# Nanobody substitutions against a Streptomyces anti-sigma factor antagonist

The target was an anti-sigma factor antagonist from Streptomyces, possibly a single domain of it.

Target sequence: MSAPSLFLTVESEGGAVCLRLAGVLDYDTSDELAARADACIEQDPRAGELHLDCEKLRLCDSTGLSALLMIHRRTTARGITLFLDNPPPFMERMLSVTGTRHVFAPESGKARQSRPDEMRETTD

Starting nanobody, numbered sequentially along the chain: QVQLQESGGGLVQAGGSLRLSCAASGYTSSIMVVGWYRQAPGKEREFVAAIFNSGLTFYADSVKGRFTISRDNAKNTVYLQMNSLKPEDTAVYYCAALAYTDDDPTYWGQGTQVTVSS

Backbone model:
Amino acid sequence: MSAPSLFLTVESEGGAVCLRLAGVLDYDTSDELAARADACIEQDPRAGELHLDCEKLRLCDSTGLSALLMIHRRTTARGITLFLDNPPPFMERMLSVTGTRHVFAPESGKARQSRPDEMRETTD
Amino acid sequence: QVQLQESGGGLVQAGGSLRLSCAASGYTSSIMVVGWYRQAPGKEREFVAAIFNSGLTFYADSVKGRFTISRDNAKNTVYLQMNSLKPEDTAVYYCAALAYTDDDPTYWGQGTQVTVSS
């Protein structure tokens, strides 16, 4: 694949690392996300938080969700809190239907300025 | 536009088994994942199990090893096989489906009652 369908950018600030996701998280892109998340954790071993900013994510299938859960397992093993920031509506619905929303920390305050809907009051 | 219909609920003694069905109609080829939830009287609805089109499955800890979710693509039906049933499994069971289209809501069935007597 010569043109990437997932774009990742990294920002670090004061004990937190933000990895911004844009595009498609599927079979073709999940390994790249997992590898980049691992790199973020290893390059900043004092970081207490890893934020996956999902505002520009357009698709996440079962492989994508599996990658997110694996990243959660690895961050938890290192004492790092994993946040899913600005999940688009399709992603919130997917997390709800699969019963996995509770696995990830609530949206951070940084993520709030990107989305008008704030509260995830439904667990259904 | 997806419509979901649950069936297979009923009364069963503890230790028994039931199989729930969630039959989907409408634009079913767009369904990405189907999940089961349950709600006992006076309690919040809780997740039970889910299955993706890919075959990837998820289970609540309280049902792992006892319940199996499966899919029959030819019938557009998802099944929840419930074995070793306990009185605490008593609830209304709902299926829910999510399509790939970003603007579609989560689709819900109307529920089927499962009652497990001791």

All structures and binding effects here were predicted rather than measured, and could be mistaken.

1. The first variant put A96Y into the starting nanobody, at a CDR3 alanine that had no steady contact with the target. It was strongly disfavored by the calculation. No reliable binding pose emerged, perhaps because there was too little room for an aromatic ring in place of a methyl group.

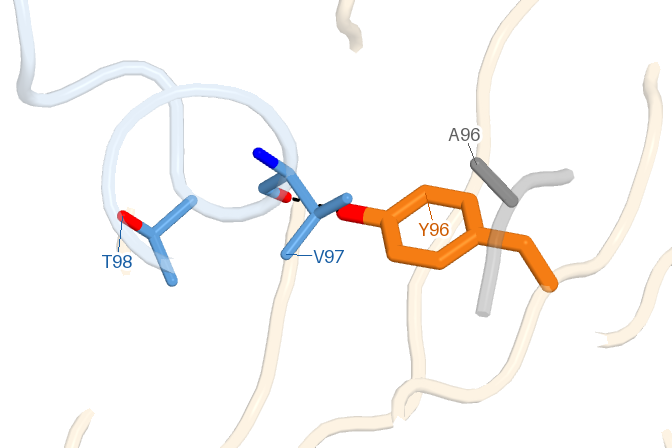
A96Y near target V97 and T98, with the old side chain in gray, the new one in orange and target residues in blue. Each close-up shows one of several predicted models, with close polar atoms joined by dashes; the description keeps to bonds found in a majority of the models.

2. D103L+P105E changed two CDR3 residues: D103 had no lasting contact, and P105 only grazed target R93. The pair gave a predicted gain and became the template for further substitutions. L103 packed against target F90 and made a backbone hydrogen bond to R93, while E105 still only grazed that arginine. Binder M32 also picked up target D61. Leucine plausibly suited the nonpolar ring of F90 better than aspartate had, though the two substitutions were not tested separately.

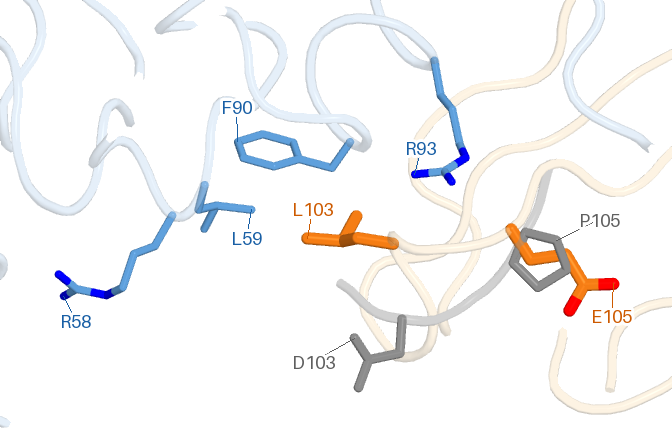
D103L+P105E with target R58, L59, F90 and R93.

3. In G35E+L56Y, the CDR1 glycine had lightly touched target V97, and the CDR2 leucine had brushed target S62 and S66. The variant was predicted to bind far worse, and the complex could not be modelled with confidence. A charged side chain beside the valine may have been costly, but the bulkier tyrosine could also have contributed.

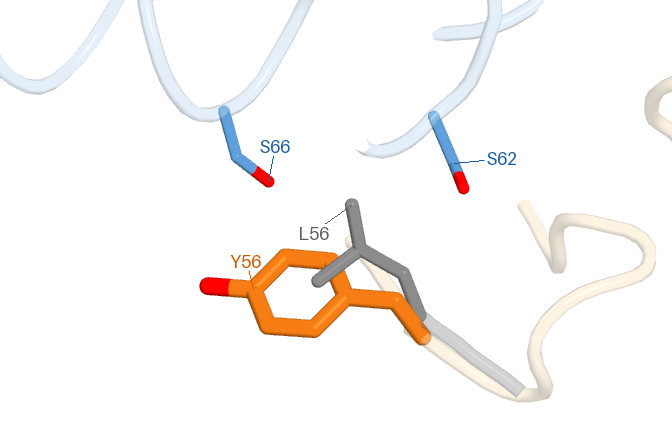
L56Y with target S62 and S66.

4. N53D replaced a CDR2 asparagine that made no steady contact with the target. The calculation favored it, and it joined D103L+P105E in the template. D53 made no steady contact either, and binder M32 lost its packing against target M94, so the contacts did not explain the gain.

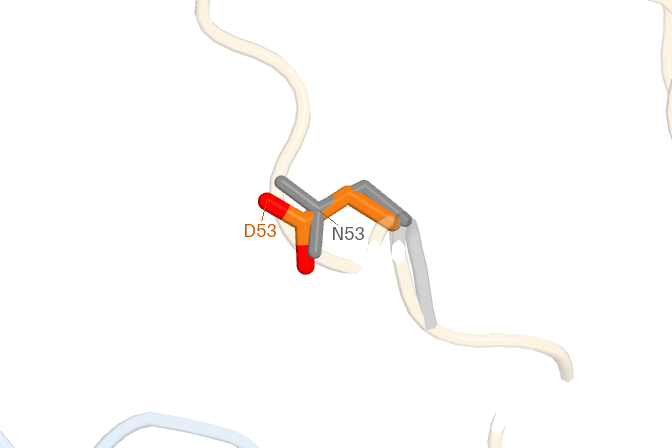
N53D, with no target residue close enough to be drawn.

5. F52V+T106Y combined substitutions in CDR2 and CDR3. F52 had been nestled among target S62, L65, M94 and T98, whereas T106 just reached target R93 and V97. The result was a large predicted loss, with no dependable pose. Valine was probably too short to cover the patch beneath the phenylalanine, although its effect could not be separated from that of Y106.

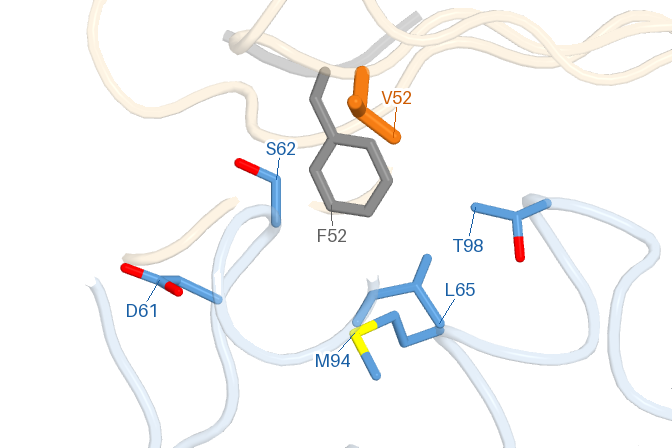
F52V with target D61, S62, L65, M94 and T98.

6. D53S+Y100R altered the noncontacting D53 along with a CDR3 tyrosine that rested against target L59. Predicted binding fell sharply. Neither new residue held a steady contact, binder L56 came away from target S62, and binder D104 lost its backbone hydrogen bond to target R93. Arginine was likely a poor partner for the leucine, but the variant also gave up the aspartate favored earlier.

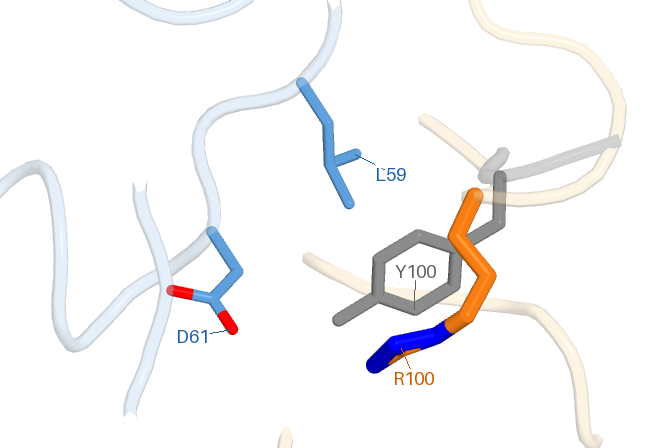
Y100R with target L59 and D61.

7. Y100W changed the tyrosine on target L59 by itself. This variant was predicted to bind worse than the template. Tryptophan kept the L59 contact and added target D61, while binder M32 traded D61 for target M94. The larger ring may have displaced the methionine, and the extra reach apparently did not make up for the rearrangement.

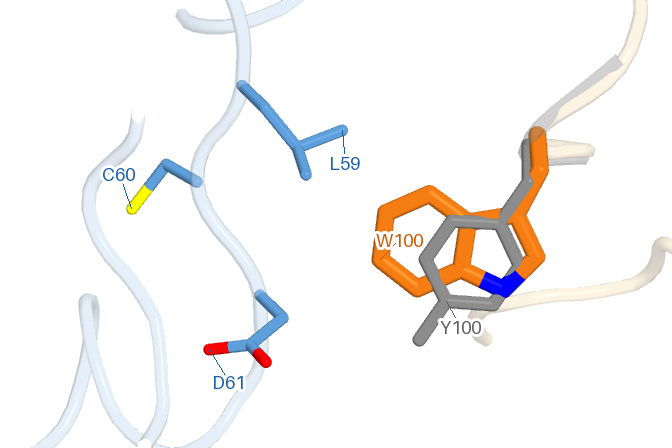
Y100W with target L59, C60 and D61.

8. L56M replaced the CDR2 leucine that lay against target S62. Predicted binding was essentially unchanged, and the template kept its leucine. Methionine touched both S62 and S66 on the target, and binder M32 regained target M94. Contact with these small polar residues seemed to accommodate either nonpolar side chain without rewarding the longer one.

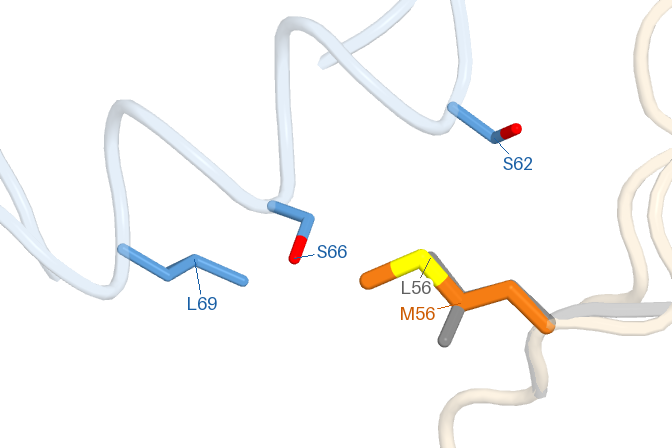
L56M with target S62, S66 and L69.

9. F52Y added a hydroxyl to the ring that sat among target S62, L65, M94 and T98. The calculation strongly disfavored it. Tyrosine retained S62, L65 and T98, but lost M94 and touched target D61 instead. The hydroxyl probably fit poorly in this snug, largely nonpolar site and nudged the ring off the methionine.

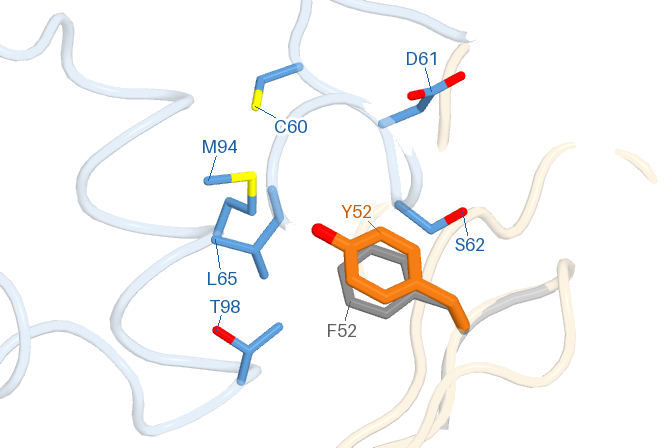
F52Y with target C60, D61, S62, L65, M94 and T98.

10. V33I+F58W enlarged two interface residues. V33 in CDR1 had packed against target V97, and F58 in CDR2 had covered target L65, L69, T98 and T100. A large predicted loss followed, and no convincing pose was found. Both substitutions preserved nonpolar character, which suggested that added bulk at one or both sites was the difficulty.

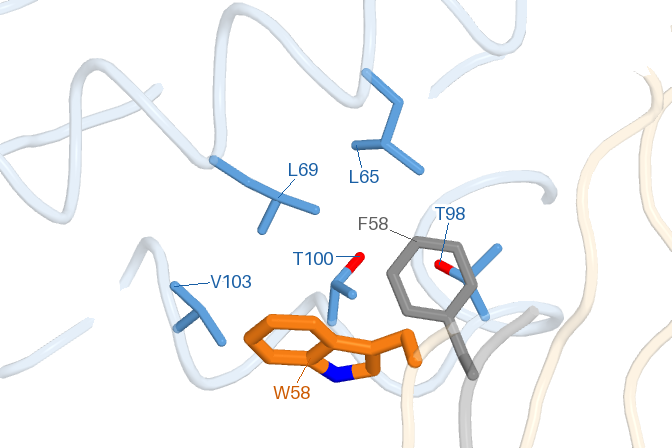
F58W with target L65, L69, T98, T100 and V103.

11. Y100Q exchanged the ring on target L59 for a flexible amide side chain. It was disfavored by the calculation. Glutamine made only glancing contact with L59, binder L56 lost target S62, and binder M32 regained target M94. Together with the tryptophan result, this suggested that the position benefited from an aromatic ring of about tyrosine's size.

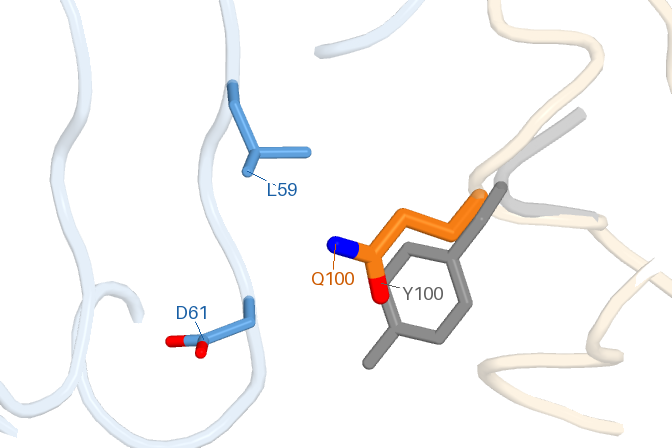
Y100Q with target L59 and D61.

12. D104Y+T106E changed two CDR3 residues near target R93. D104 had formed both a salt bridge and a backbone hydrogen bond with it, while T106 had skimmed R93 and target V97. The pair was predicted to bind much worse. Y104 kept the hydrogen bond and packed against target F90, and E106 packed against V97, but the salt bridge was gone. Binder L103 also lost F90, and binder M32 and Y100 lost target D61 and L59, respectively. The new packing seemed a poor exchange for the charge pair and the surrounding contacts, though neither substitution could be blamed alone.

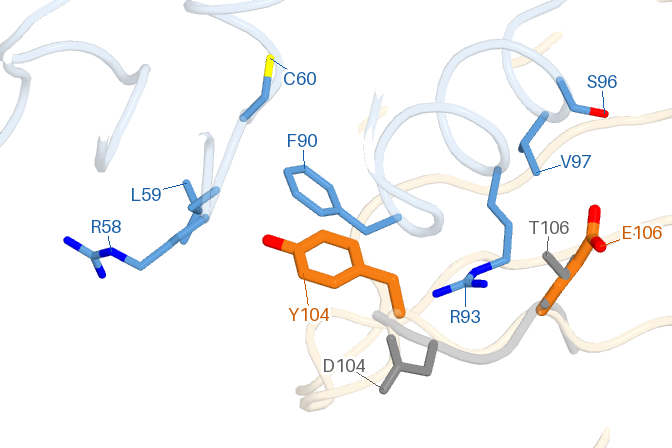
D104Y+T106E with target R58, L59, C60, F90, R93, S96 and V97.

13. L103Q replaced the leucine that packed against target F90 and hydrogen bonded through its backbone to target R93. The outcome was a predicted loss. Glutamine preserved the backbone bond but not the packing, and neighboring binder D104 lost its salt bridge to R93. A polar side chain of similar size was apparently no substitute for leucine against the aromatic ring.

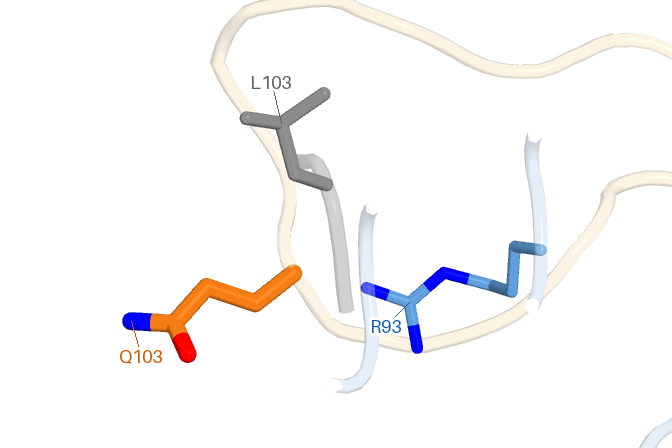
L103Q with target R93.

14. G35N introduced a side chain at the glycine that lay just within reach of target V97. The calculation disfavored it heavily and produced no trustworthy pose. As with the earlier variant containing G35E, crowding or burial of a polar group was a plausible cause, and here no second substitution was involved. Glycine may have left the space that the target valine needed.

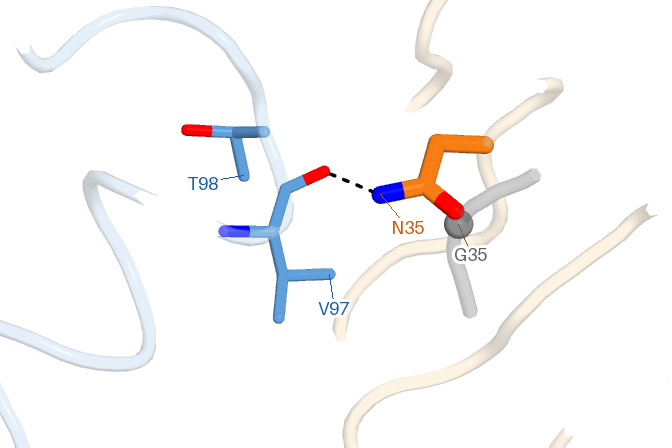
G35N with target V97 and T98.

15. L103S put a small polar residue in place of the leucine that contacted target F90 and R93. This variant was predicted to bind worse. Serine kept the backbone hydrogen bond to R93 and lost F90, but this time the salt bridge from binder D104 survived. Since glutamine and serine both gave up the F90 packing, that contact was the likeliest source of leucine's advantage.

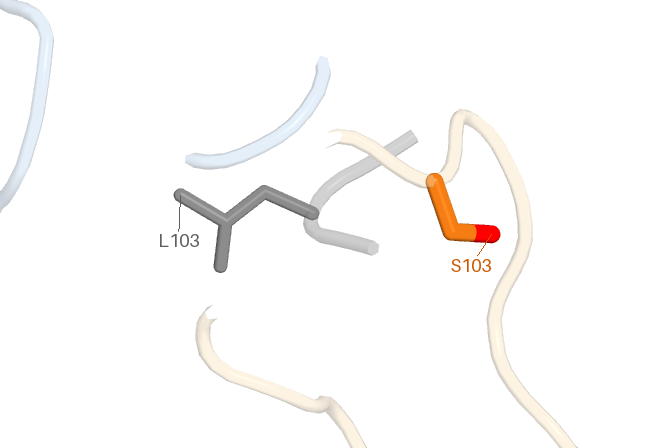
L103S, with no target residue close enough to be drawn.

16. V33L+F58S lengthened the valine on target V97 and shortened the phenylalanine spanning target L65, L69, T98 and T100. It brought a steep predicted loss, with no pose that could be relied on. Serine would have left much of that patch uncovered, and leucine may have crowded V97. Both variants at these positions changed them together, so their separate tolerances remained unknown.

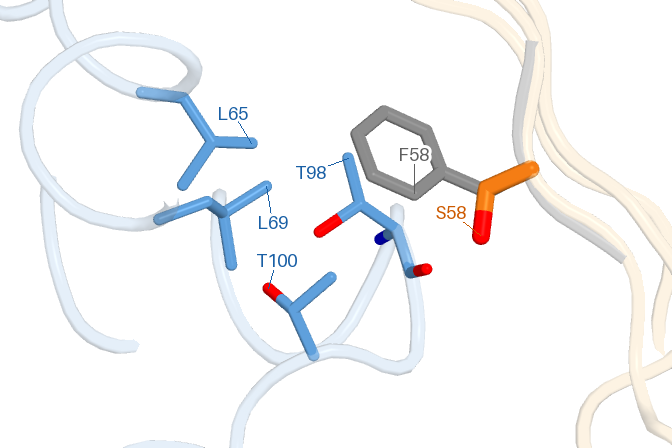
F58S with target L65, L69, T98 and T100.

17. L103G+T106S trimmed the leucine that engaged target F90 and R93, along with the threonine at the fringe of target R93 and V97. The variant was predicted to bind far worse. The pose shifted, and G103 held no steady contact. S106 hydrogen bonded to R93, but binder D104 now packed against that arginine without its salt bridge, and binder M32 lost target D61. Glycine may have loosened the loop as well as removing the F90 packing, although a contribution from S106 could not be excluded.

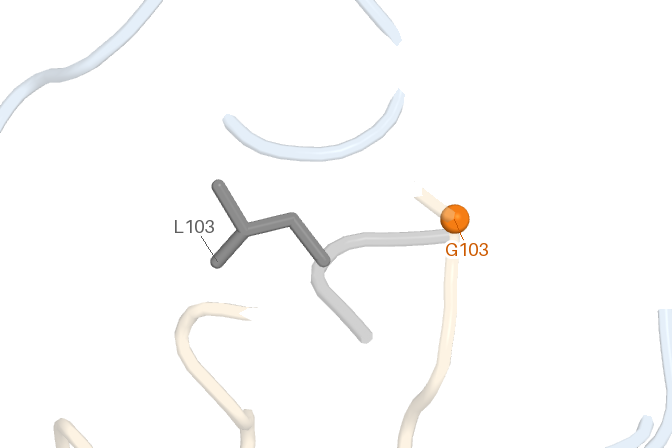
L103G, with no target residue close enough to be drawn.

The best design overall was the template from variant 4, carrying N53D+D103L+P105E. It was predicted to bind far better than the starting nanobody, with moderate confidence in the modelled interface.

Final sequence: QVQLQESGGGLVQAGGSLRLSCAASGYTSSIMVVGWYRQAPGKEREFVAAIFDSGLTFYADSVKGRFTISRDNAKNTVYLQMNSLKPEDTAVYYCAALAYTDLDETYWGQGTQVTVSS

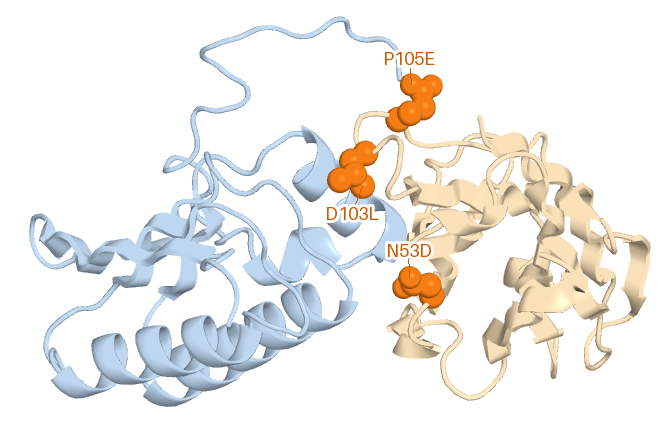
The final complex, with the target in pale blue, the binder in pale orange and the side chains that differ from the start as orange spheres.

Against this target, the predictions favored closely fitted nonpolar side chains on a largely helical surface. Binder F52 covered target S62, L65, M94 and T98, where even an added hydroxyl was costly, and binder F58 covered target L65, L69, T98 and T100. Target V97 was met by binder V33, Y37 and F47, with glycine preferred nearby at binder position 35. Hydrogen bonds from binder Y37 to the backbone of target S96 and from binder S54 to target S62 accompanied this packing, though neither was tested.

In CDR3, the calculation favored leucine at 103 against target F90 and tyrosine at 100 against target L59. Binder L98 lay on target R93 and M94, and the best design held R93 through backbone hydrogen bonds from L103 and D104 and a salt bridge from D104. In CDR2, aspartate was preferred to asparagine at 53 for reasons the contacts did not reveal, and position 56 accepted leucine or methionine. The predictions argued against polar replacements at binder positions 100 and 103, added bulk at 35, 96 and 100, and resizing the residues at 33 and 58 together.